Interviewer: How can a nanobody cover an oily helical patch while satisfying the polar groups around it? That is the problem posed by this HPt domain-containing protein from unclassified Bacteroidota.

The target: METETKHINLSYLSQISGGSKDFELEMMQMFIDQIPDAITNLGIAVDSKDWDRVRAISHKAKSSVGIFGMNEIKDNLFFIEKNAKELSNLDEIKTVFDKTKKLIDEAMEELKNQINS

The starting nanobody: QVQLQESGGGLVQPGGSLRLSCAASGDVRSINLVGWYRQSPGKQRELVATITRDGATLHVYSVKGRFTISRENAKNAWYLQMNSLKPEDTGVYYCHAVLASGEHSWGQGTQVTVSS

Predicted complex (target, then binder):
């Protein structure tokens, strides 16, 4: 039984996991454990205008959120990554990051609900 | 079917490094993802790191910054680079693949022992 989901879509995870629920749960837990540090570090890099670090962290996070079908979050991380790489629209990166952090918090709650159901 | 063969394990001192290799044969184009598990004495097998066909990686927090999973497409091989090894990392390391068919395939394991 699946709880309400606004930010995640688990169909890709189910496909690549071969339908193994235990394996899916292990992958969800690994993401939950690693993403808070990634987002904290991304925020620090954005605040210090360390654009090479912003690009690198957002690139890795974009890949990870894609496993869980977090499409809006993925698009936002791509925006951050691309503009940090190109040194364009730099004044918008903080705004997009702040929005994305909130979306990730909500997605994390959705994943936690999947693990506990 | 896919067959997986691990190599690169061994005895190493704390702080040392090892690189584990996983070579795949058979229907290798059907592999959706590869992961490394480890089983320490007296413990259950745990997933350590995984890499998808698209290159996304995840790793367990306890190996953060020390282990890196990677893939070499030309050789149908996957690697686990293990740095700053600790006695707690001792165990049998298994290569694991999930196929498009839904089948999970396992290697026989390679022993890693971290001891002074």
């Amino acid at each position: 039984m699946e709880t309400e989901t606004k930010h995640i879509n688990l169909s890709y995870l189910s496909q690549i996991s071969g339908g193994s629920k235990d394996f899916e749960l292990e992958m969800m837990q690994m993401f939950i454990d690693q993403i808070p540090d990634a987002i904290t570090n991304l925020g620090i890099a954005v605040d210090s205008k360390d654009w090479d670090r912003v690009r690198a962290i957002s690139h890795k996070a974009k890949s990870s959120v894609g496993i869980f079908g977090m499409n809006e979050i993925k698009d936002n991380l791509f925006f951050i990554e691309k503009n940090a790489k190109e040194l364009s629209n730099l004044d918008e990166i903080k705004t997009v990051f702040d929005k994305t952090k909130k979306l990730i918090d909500e997605a994390m709650e959705e994943l936690k609900n999947q693990i506990n159901s | 079917q896919v067959q997986l063969q691990e190599s690169g394990g061994g005895l190493v001192q704390p702080g040392g490094s090892l690189r584990l290799s996983c070579a795949a044969s058979g229907d290798v184009r059907s592999i959706n993802l590869v992961g490394w598990y480890r089983q320490s004495p007296g413990k259950q097998r745990e997933l350590v790191a995984t890499i998808t066909r698209d290159g996304a990686t995840l790793h367990v927090y306890s190996v953060k910054g020390r282990f890196t999973i990677s893939r070499e497409n030309a050789k149908n091989a996957w690697y686990l680079q293990m740095n700053s090894l600790k006695p707690e990392d001792t165990g049998v390391y298994y290569c694991h693949a999930v196929l498009a068919s839904g089948e999970h395939s396992w290697g026989q394991g390679t022993q890693v022992t971290v001891s002074s």

Designer: It must combine hydrophobic packing with well-placed hydrogen bonds. All structures and binding effects here are computed, not measured. Numbering is sequential along each chain, and each trial is compared with the template, the best design so far.

Interviewer: What do the nanobody mutations Val34Ile and Val98Phe do? Val34 has no stable contact, while Val98 in CDR3 rests on target Ser17.

Designer: The pair ranks worse. Ile34 stays out of contact, and Phe98 reaches target Ser17, Ser20 and Phe23, but binder Tyr37 and His104 lose hydrogen bonds. The ring may crowd its neighbours.

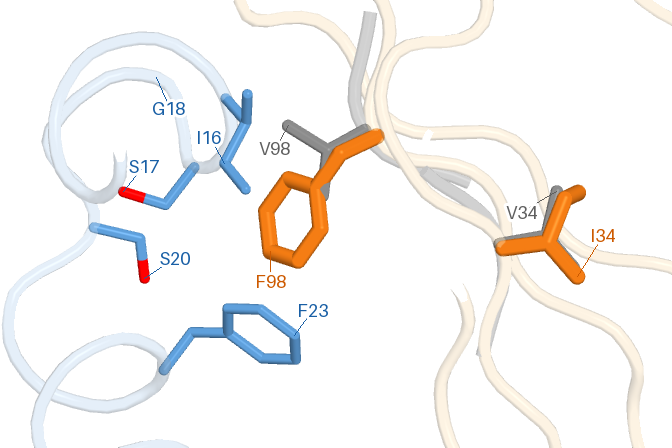
Val98Phe and Val34Ile, with old side chains gray, new ones orange and target residues, including Ser17 and Phe23, blue. Here and below, any dashes link polar atoms that lie close in one sampled model; the text counts only contacts that most of the models share.

Interviewer: And Thr50Asn with His59Tyr, in CDR2? Thr50 grazes target Phe23 and Met27, and the His59 backbone hydrogen-bonds to target Gln34.

Designer: Predicted binding is improved, so both enter the template. Asn50 adds a light touch on target Met30, and Tyr59 keeps the backbone bond. Such small changes don't explain the gain.

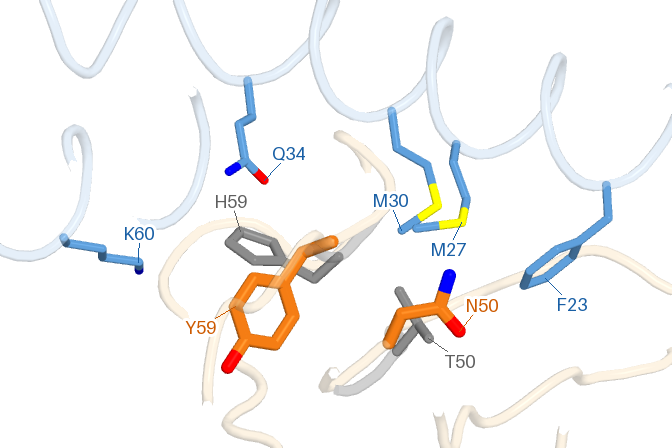
His59Tyr and Thr50Asn with target Met27, Met30 and Gln34.

Interviewer: What about Leu33Lys with Leu58Ser? Leu33 in CDR1 meets target Ile16, Phe23 and Met27. Leu58 in CDR2 nestles among target Met27, Met30, Phe31, Ile67 and Phe68.

Designer: This ranks far worse, and no reliable binding arrangement emerges. Polar replacements probably leave the hydrophobic patch poorly covered.

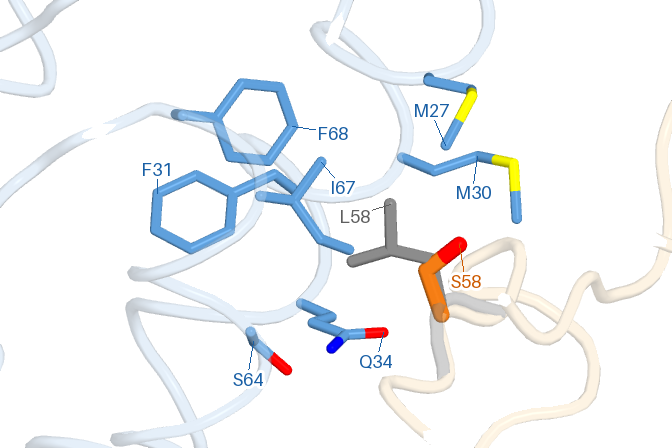
Leu58Ser overlaid on the template's pose, with target Met30, Phe31 and Phe68.

Interviewer: Suppose the reversions Asn50Thr and Tyr59His accompany Gly102Lys in CDR3. Asn50 skims the patch, Tyr59 bonds to target Gln34, and Gly102 brushes target Gly18.

Designer: That is expected to reduce affinity greatly. Lys102 settles against Gly18, but binder Tyr37 loses its bond to target Glu26. Undoing the earlier gain probably contributes, and the lysine's share is unclear.

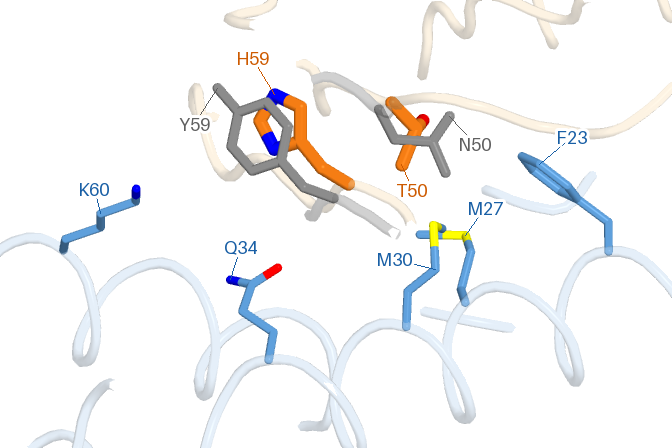
Tyr59His and Asn50Thr with target Met27, Met30 and Gln34.

Interviewer: How do Leu33Thr and Leu58Met fare, replacing the leucines on the hydrophobic patch?

Designer: They are computed to be highly unfavorable. Met58 keeps the leucine's partners, whereas Thr33 only grazes target Ile16 and Phe23. Lost packing at 33 is a plausible cause, though methionine's flexibility could also cost something.

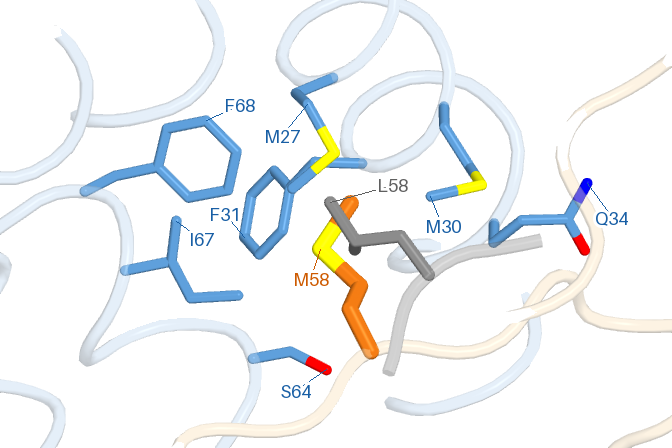
Leu58Met with target Met27, Phe31 and Ile67.

Interviewer: Consider Thr52Ala, Asp54Ser and Tyr59His, all in CDR2. Thr52 lies against target Ile67, Asp54 hydrogen-bonds to target Tyr12, and Tyr59 to target Gln34.

Designer: Predicted binding is sharply reduced. The nanobody cannot be placed reliably, so contacts offer no explanation.

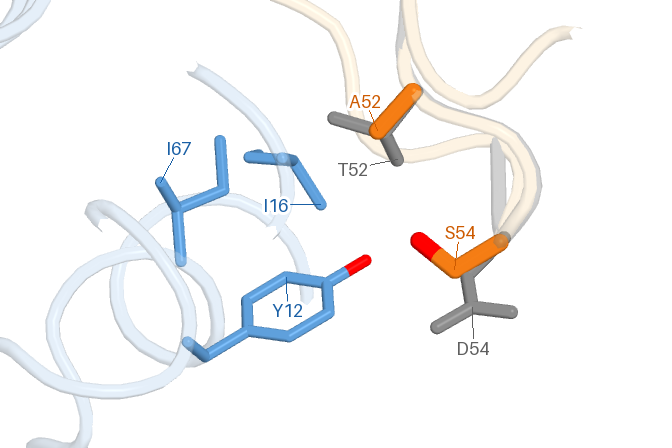
Thr52Ala and Asp54Ser overlaid on the template's pose, with target Tyr12 and Ile67.

Interviewer: And Thr52Ala, Asp54Asn and Ala56Gly? Thr52 and Asp54 have those same partners, while Ala56 rests on target Ser63 and Ile67.

Designer: This trial ranks better and becomes the template. Ala52 still meets Ile67. Asn54 lies against Tyr12, bonds to it through its own backbone, and also bonds to the Ser63 backbone. Gly56 makes only faint contact, and binder Tyr37 loses its Glu26 bond. A neutral amide that can donate hydrogen bonds, with smaller neighbours, may seat the loop better, but no mutation earns the credit alone.

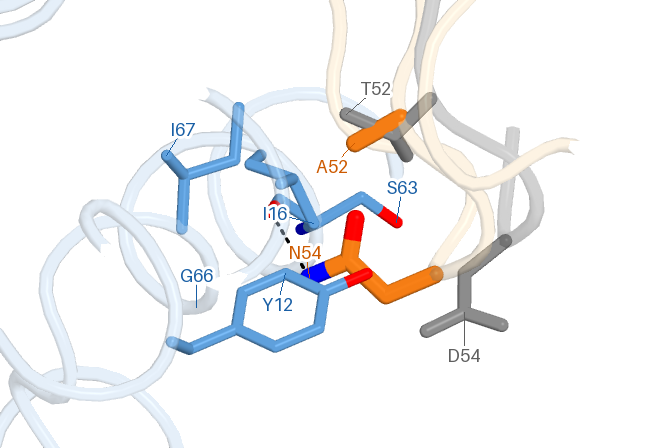
Asp54Asn and Thr52Ala with target Tyr12, Ser63 and Ile67.

Interviewer: What happens with Asn32Asp, Asn54Thr and Thr57Gln? Asn32 in CDR1 touches target Ile16, Asn54 engages target Tyr12 and Ser63, and the Thr57 backbone bonds to target Gln34 and Ser64.

Designer: A large drop in affinity is expected. Asp32 gains bonds to target Tyr12 and Gln15, and Gln57 keeps the backbone bonds, but Thr54 loses the one to Tyr12. That loss, or the cost of stripping water from aspartate, may outweigh the additions.

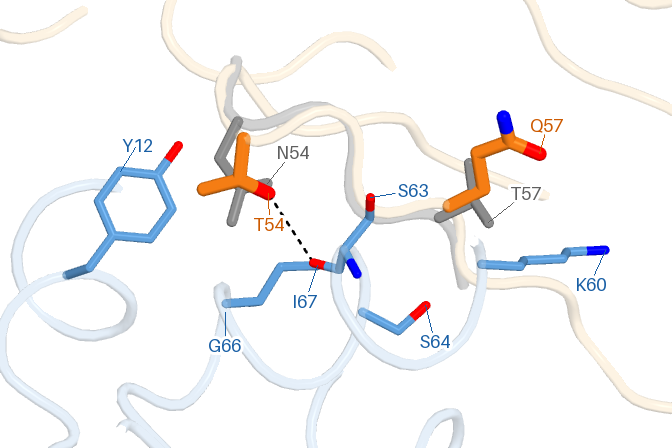
Asn54Thr and Thr57Gln with target Tyr12, Ser63 and Ser64.

Interviewer: What of Leu58Val with Val98Asp? Leu58 sits in the patch, and Val98 now lightly brushes target Ile16, Ser17, Gly18 and Phe23.

Designer: The variant ranks far worse, with no dependable pose. Valine may be too short for the patch, and aspartate may be poorly accommodated near Phe23.

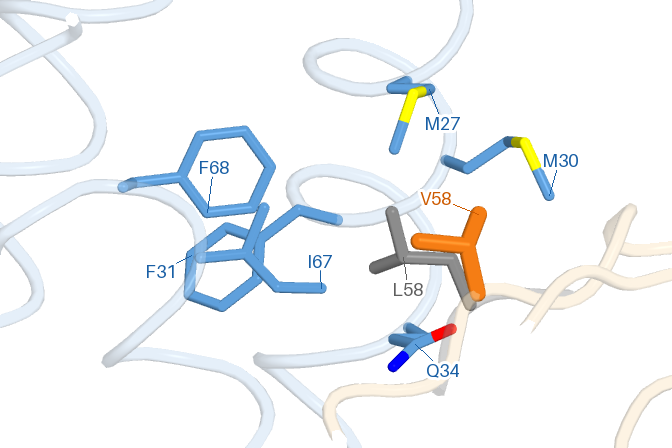
Leu58Val overlaid on the template's pose, with target Met30, Phe31 and Phe68.

Interviewer: And Asn32Asp with Leu33Trp? Both original residues contact target Ile16, and Leu33 also covers target Phe23 and Met27.

Designer: Predicted binding is greatly reduced, although these contacts persist and Trp33 also reaches target Ile67. The contacts don't account for it; excess bulk or the new charge might.

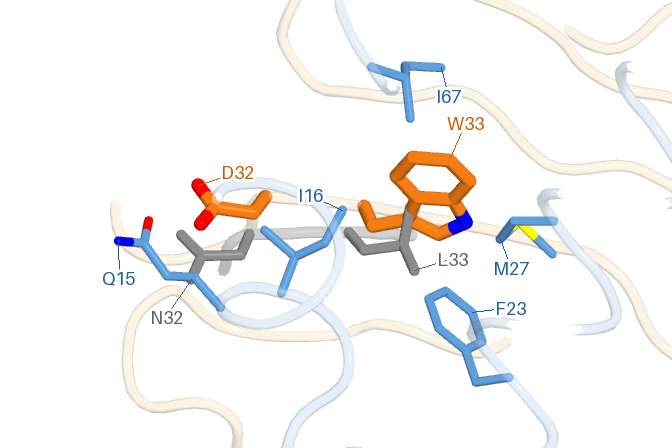
Leu33Trp and Asn32Asp with target Ile16, Phe23 and Ile67.

Interviewer: Take Asn50Thr, Asn54Ser and Tyr59His. On the target, Asn50 grazes Phe23 and Met27, Asn54 holds Tyr12 and Ser63, and Tyr59 bonds to Gln34.

Designer: Together they are computed to be very unfavorable. Ser54 keeps Tyr12 but loses the Ser63 bond, perhaps through shorter reach, and binder Leu58 slips off target Phe68. The reversions may also matter.

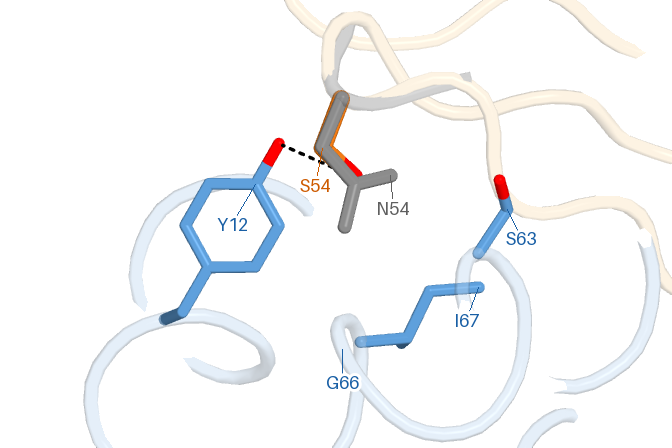
Asn54Ser with target Tyr12 and Ser63.

Interviewer: What if those two asparagines, with the same contacts, undergo Asn50Thr and Asn54Asp?

Designer: That ranks far worse. Asp54 adds a hydrogen bond to target Tyr12 but loses the one to the target's Ser63 backbone. A carboxylate cannot donate to a backbone carbonyl, which could explain this, though Thr50 remains a possible contributor.

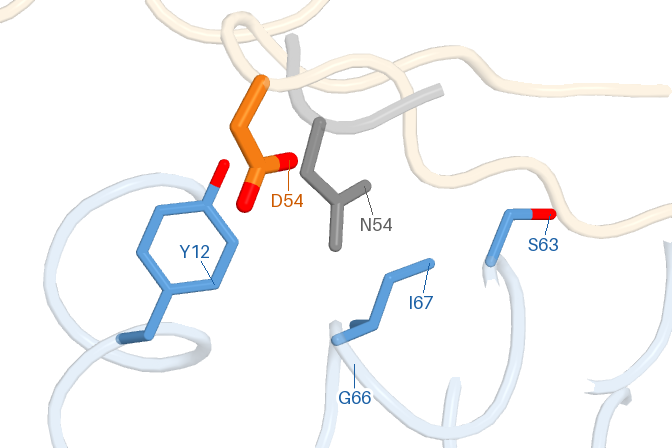
Asn54Asp with target Tyr12 and Ser63.

Interviewer: How about Arg53His and Leu58His? Arg53 in CDR2 just reaches target Tyr12, while Leu58 occupies the patch.

Designer: They are expected to reduce affinity substantially, and the binding geometry is uncertain. A polar, flat imidazole probably fits poorly where leucine sits.

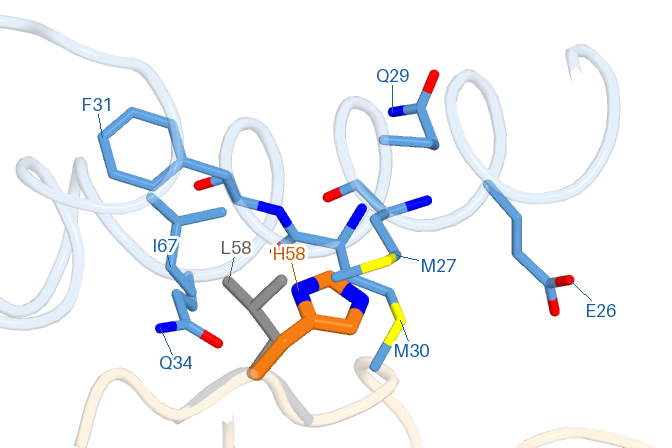
Leu58His overlaid on the template's pose, with target Met27, Met30 and Phe31.

Interviewer: And Asn50Asp with Asn54Gly? Asn50 borders target Phe23 and Met27, and Asn54 links target Tyr12 and Ser63.

Designer: Predicted binding is much reduced, without a trustworthy pose. Charge beside the oily patch and removal of the amide at 54 are both plausible causes.

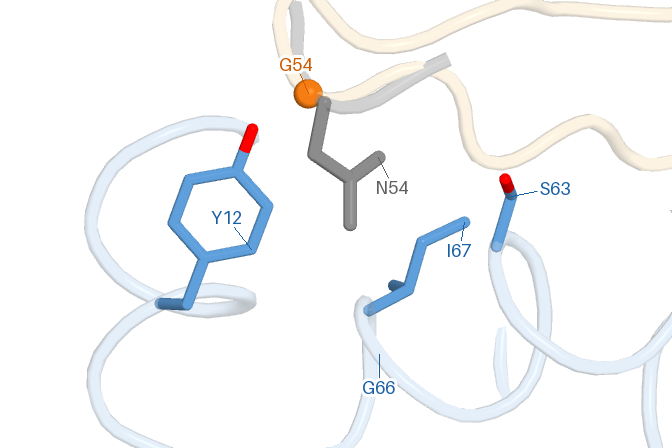
Asn54Gly overlaid on the template's pose, with target Tyr12 and Ser63.

Interviewer: What about Asn50Thr, Asn54Asp and Gly56Ala? The asparagines start with those same partners, and Gly56 skims target Ser63, Ser64 and Ile67.

Designer: This combination ranks far worse. Ala56 regains its packing, but Asp54 hardly reaches target Tyr12, binder Ala52 leaves Ile67, and binder Thr57 loses its bond to target Gln34. The loop appears to shift.

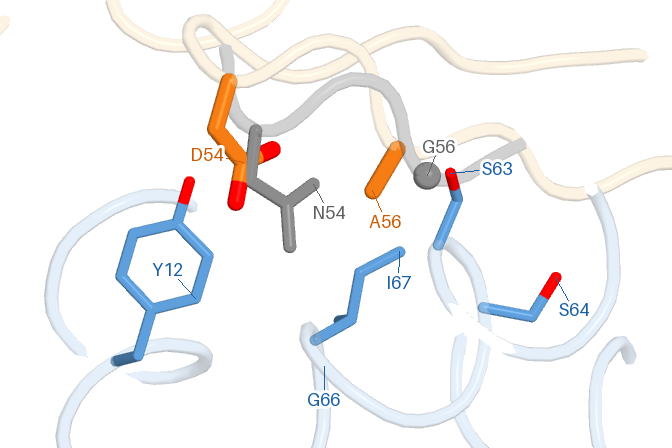
Asn54Asp and Gly56Ala with target Tyr12, Ser63 and Ile67.

Interviewer: And Tyr59His with Val98Phe? Tyr59 bonds to target Gln34, and Val98 sits loosely near target Ser17 and Phe23.

Designer: The pair is computed to be strongly unfavorable, with no reliable placement. Both mutations appear in other lower-ranked variants, but neither is isolated.

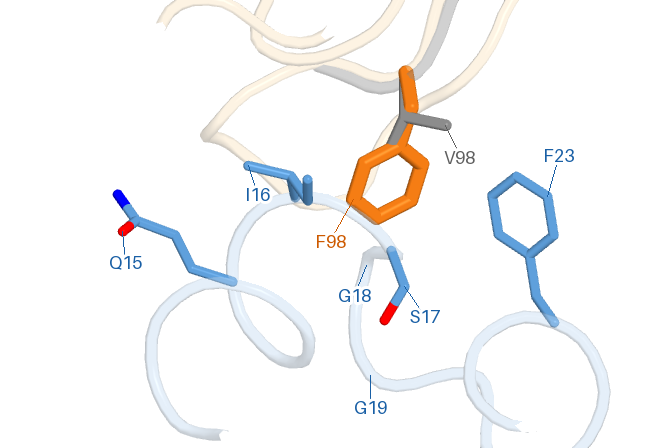
Val98Phe overlaid on the template's pose, with target Ile16, Ser17 and Phe23.

Interviewer: Which design is best overall?

Designer: The template carrying Thr50Asn, Thr52Ala, Asp54Asn, Ala56Gly and His59Tyr. It ranks far better than the start, and its interface is confidently predicted.

Its sequence: QVQLQESGGGLVQPGGSLRLSCAASGDVRSINLVGWYRQSPGKQRELVANIARNGGTLYVYSVKGRFTISRENAKNAWYLQMNSLKPEDTGVYYCHAVLASGEHSWGQGTQVTVSS

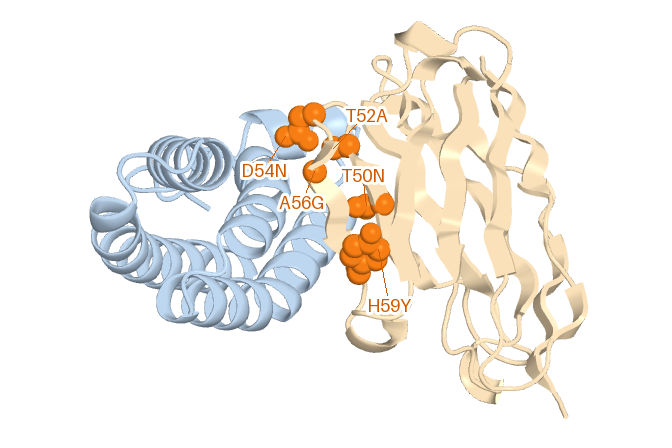
The final complex, with the target pale blue, the binder pale orange and side chains differing from the start as orange spheres.

Interviewer: So what does this target want from a binder?

Designer: The predictions favor leucines at binder positions 33 and 58, covering the patch around target Phe23, Met27 and Ile67. Binder Asn32, Leu47 and His96 add packing nearby.

At the rim, they favor Asn54 bridging target Tyr12 and Ser63, with small residues at 52 and 56, and Asn50 paired with Tyr59. The backbones of binder residues 57 and 59 bond to target Gln34, and binder Lys64 forms a salt bridge with target Asp37.

They disfavor variants that replace the leucines, remove the amide at 54, or put aspartate at 32 or phenylalanine at 98. These mutations all come in combinations, so individual blame is tentative. Extra contacts alone do not ensure better predicted binding.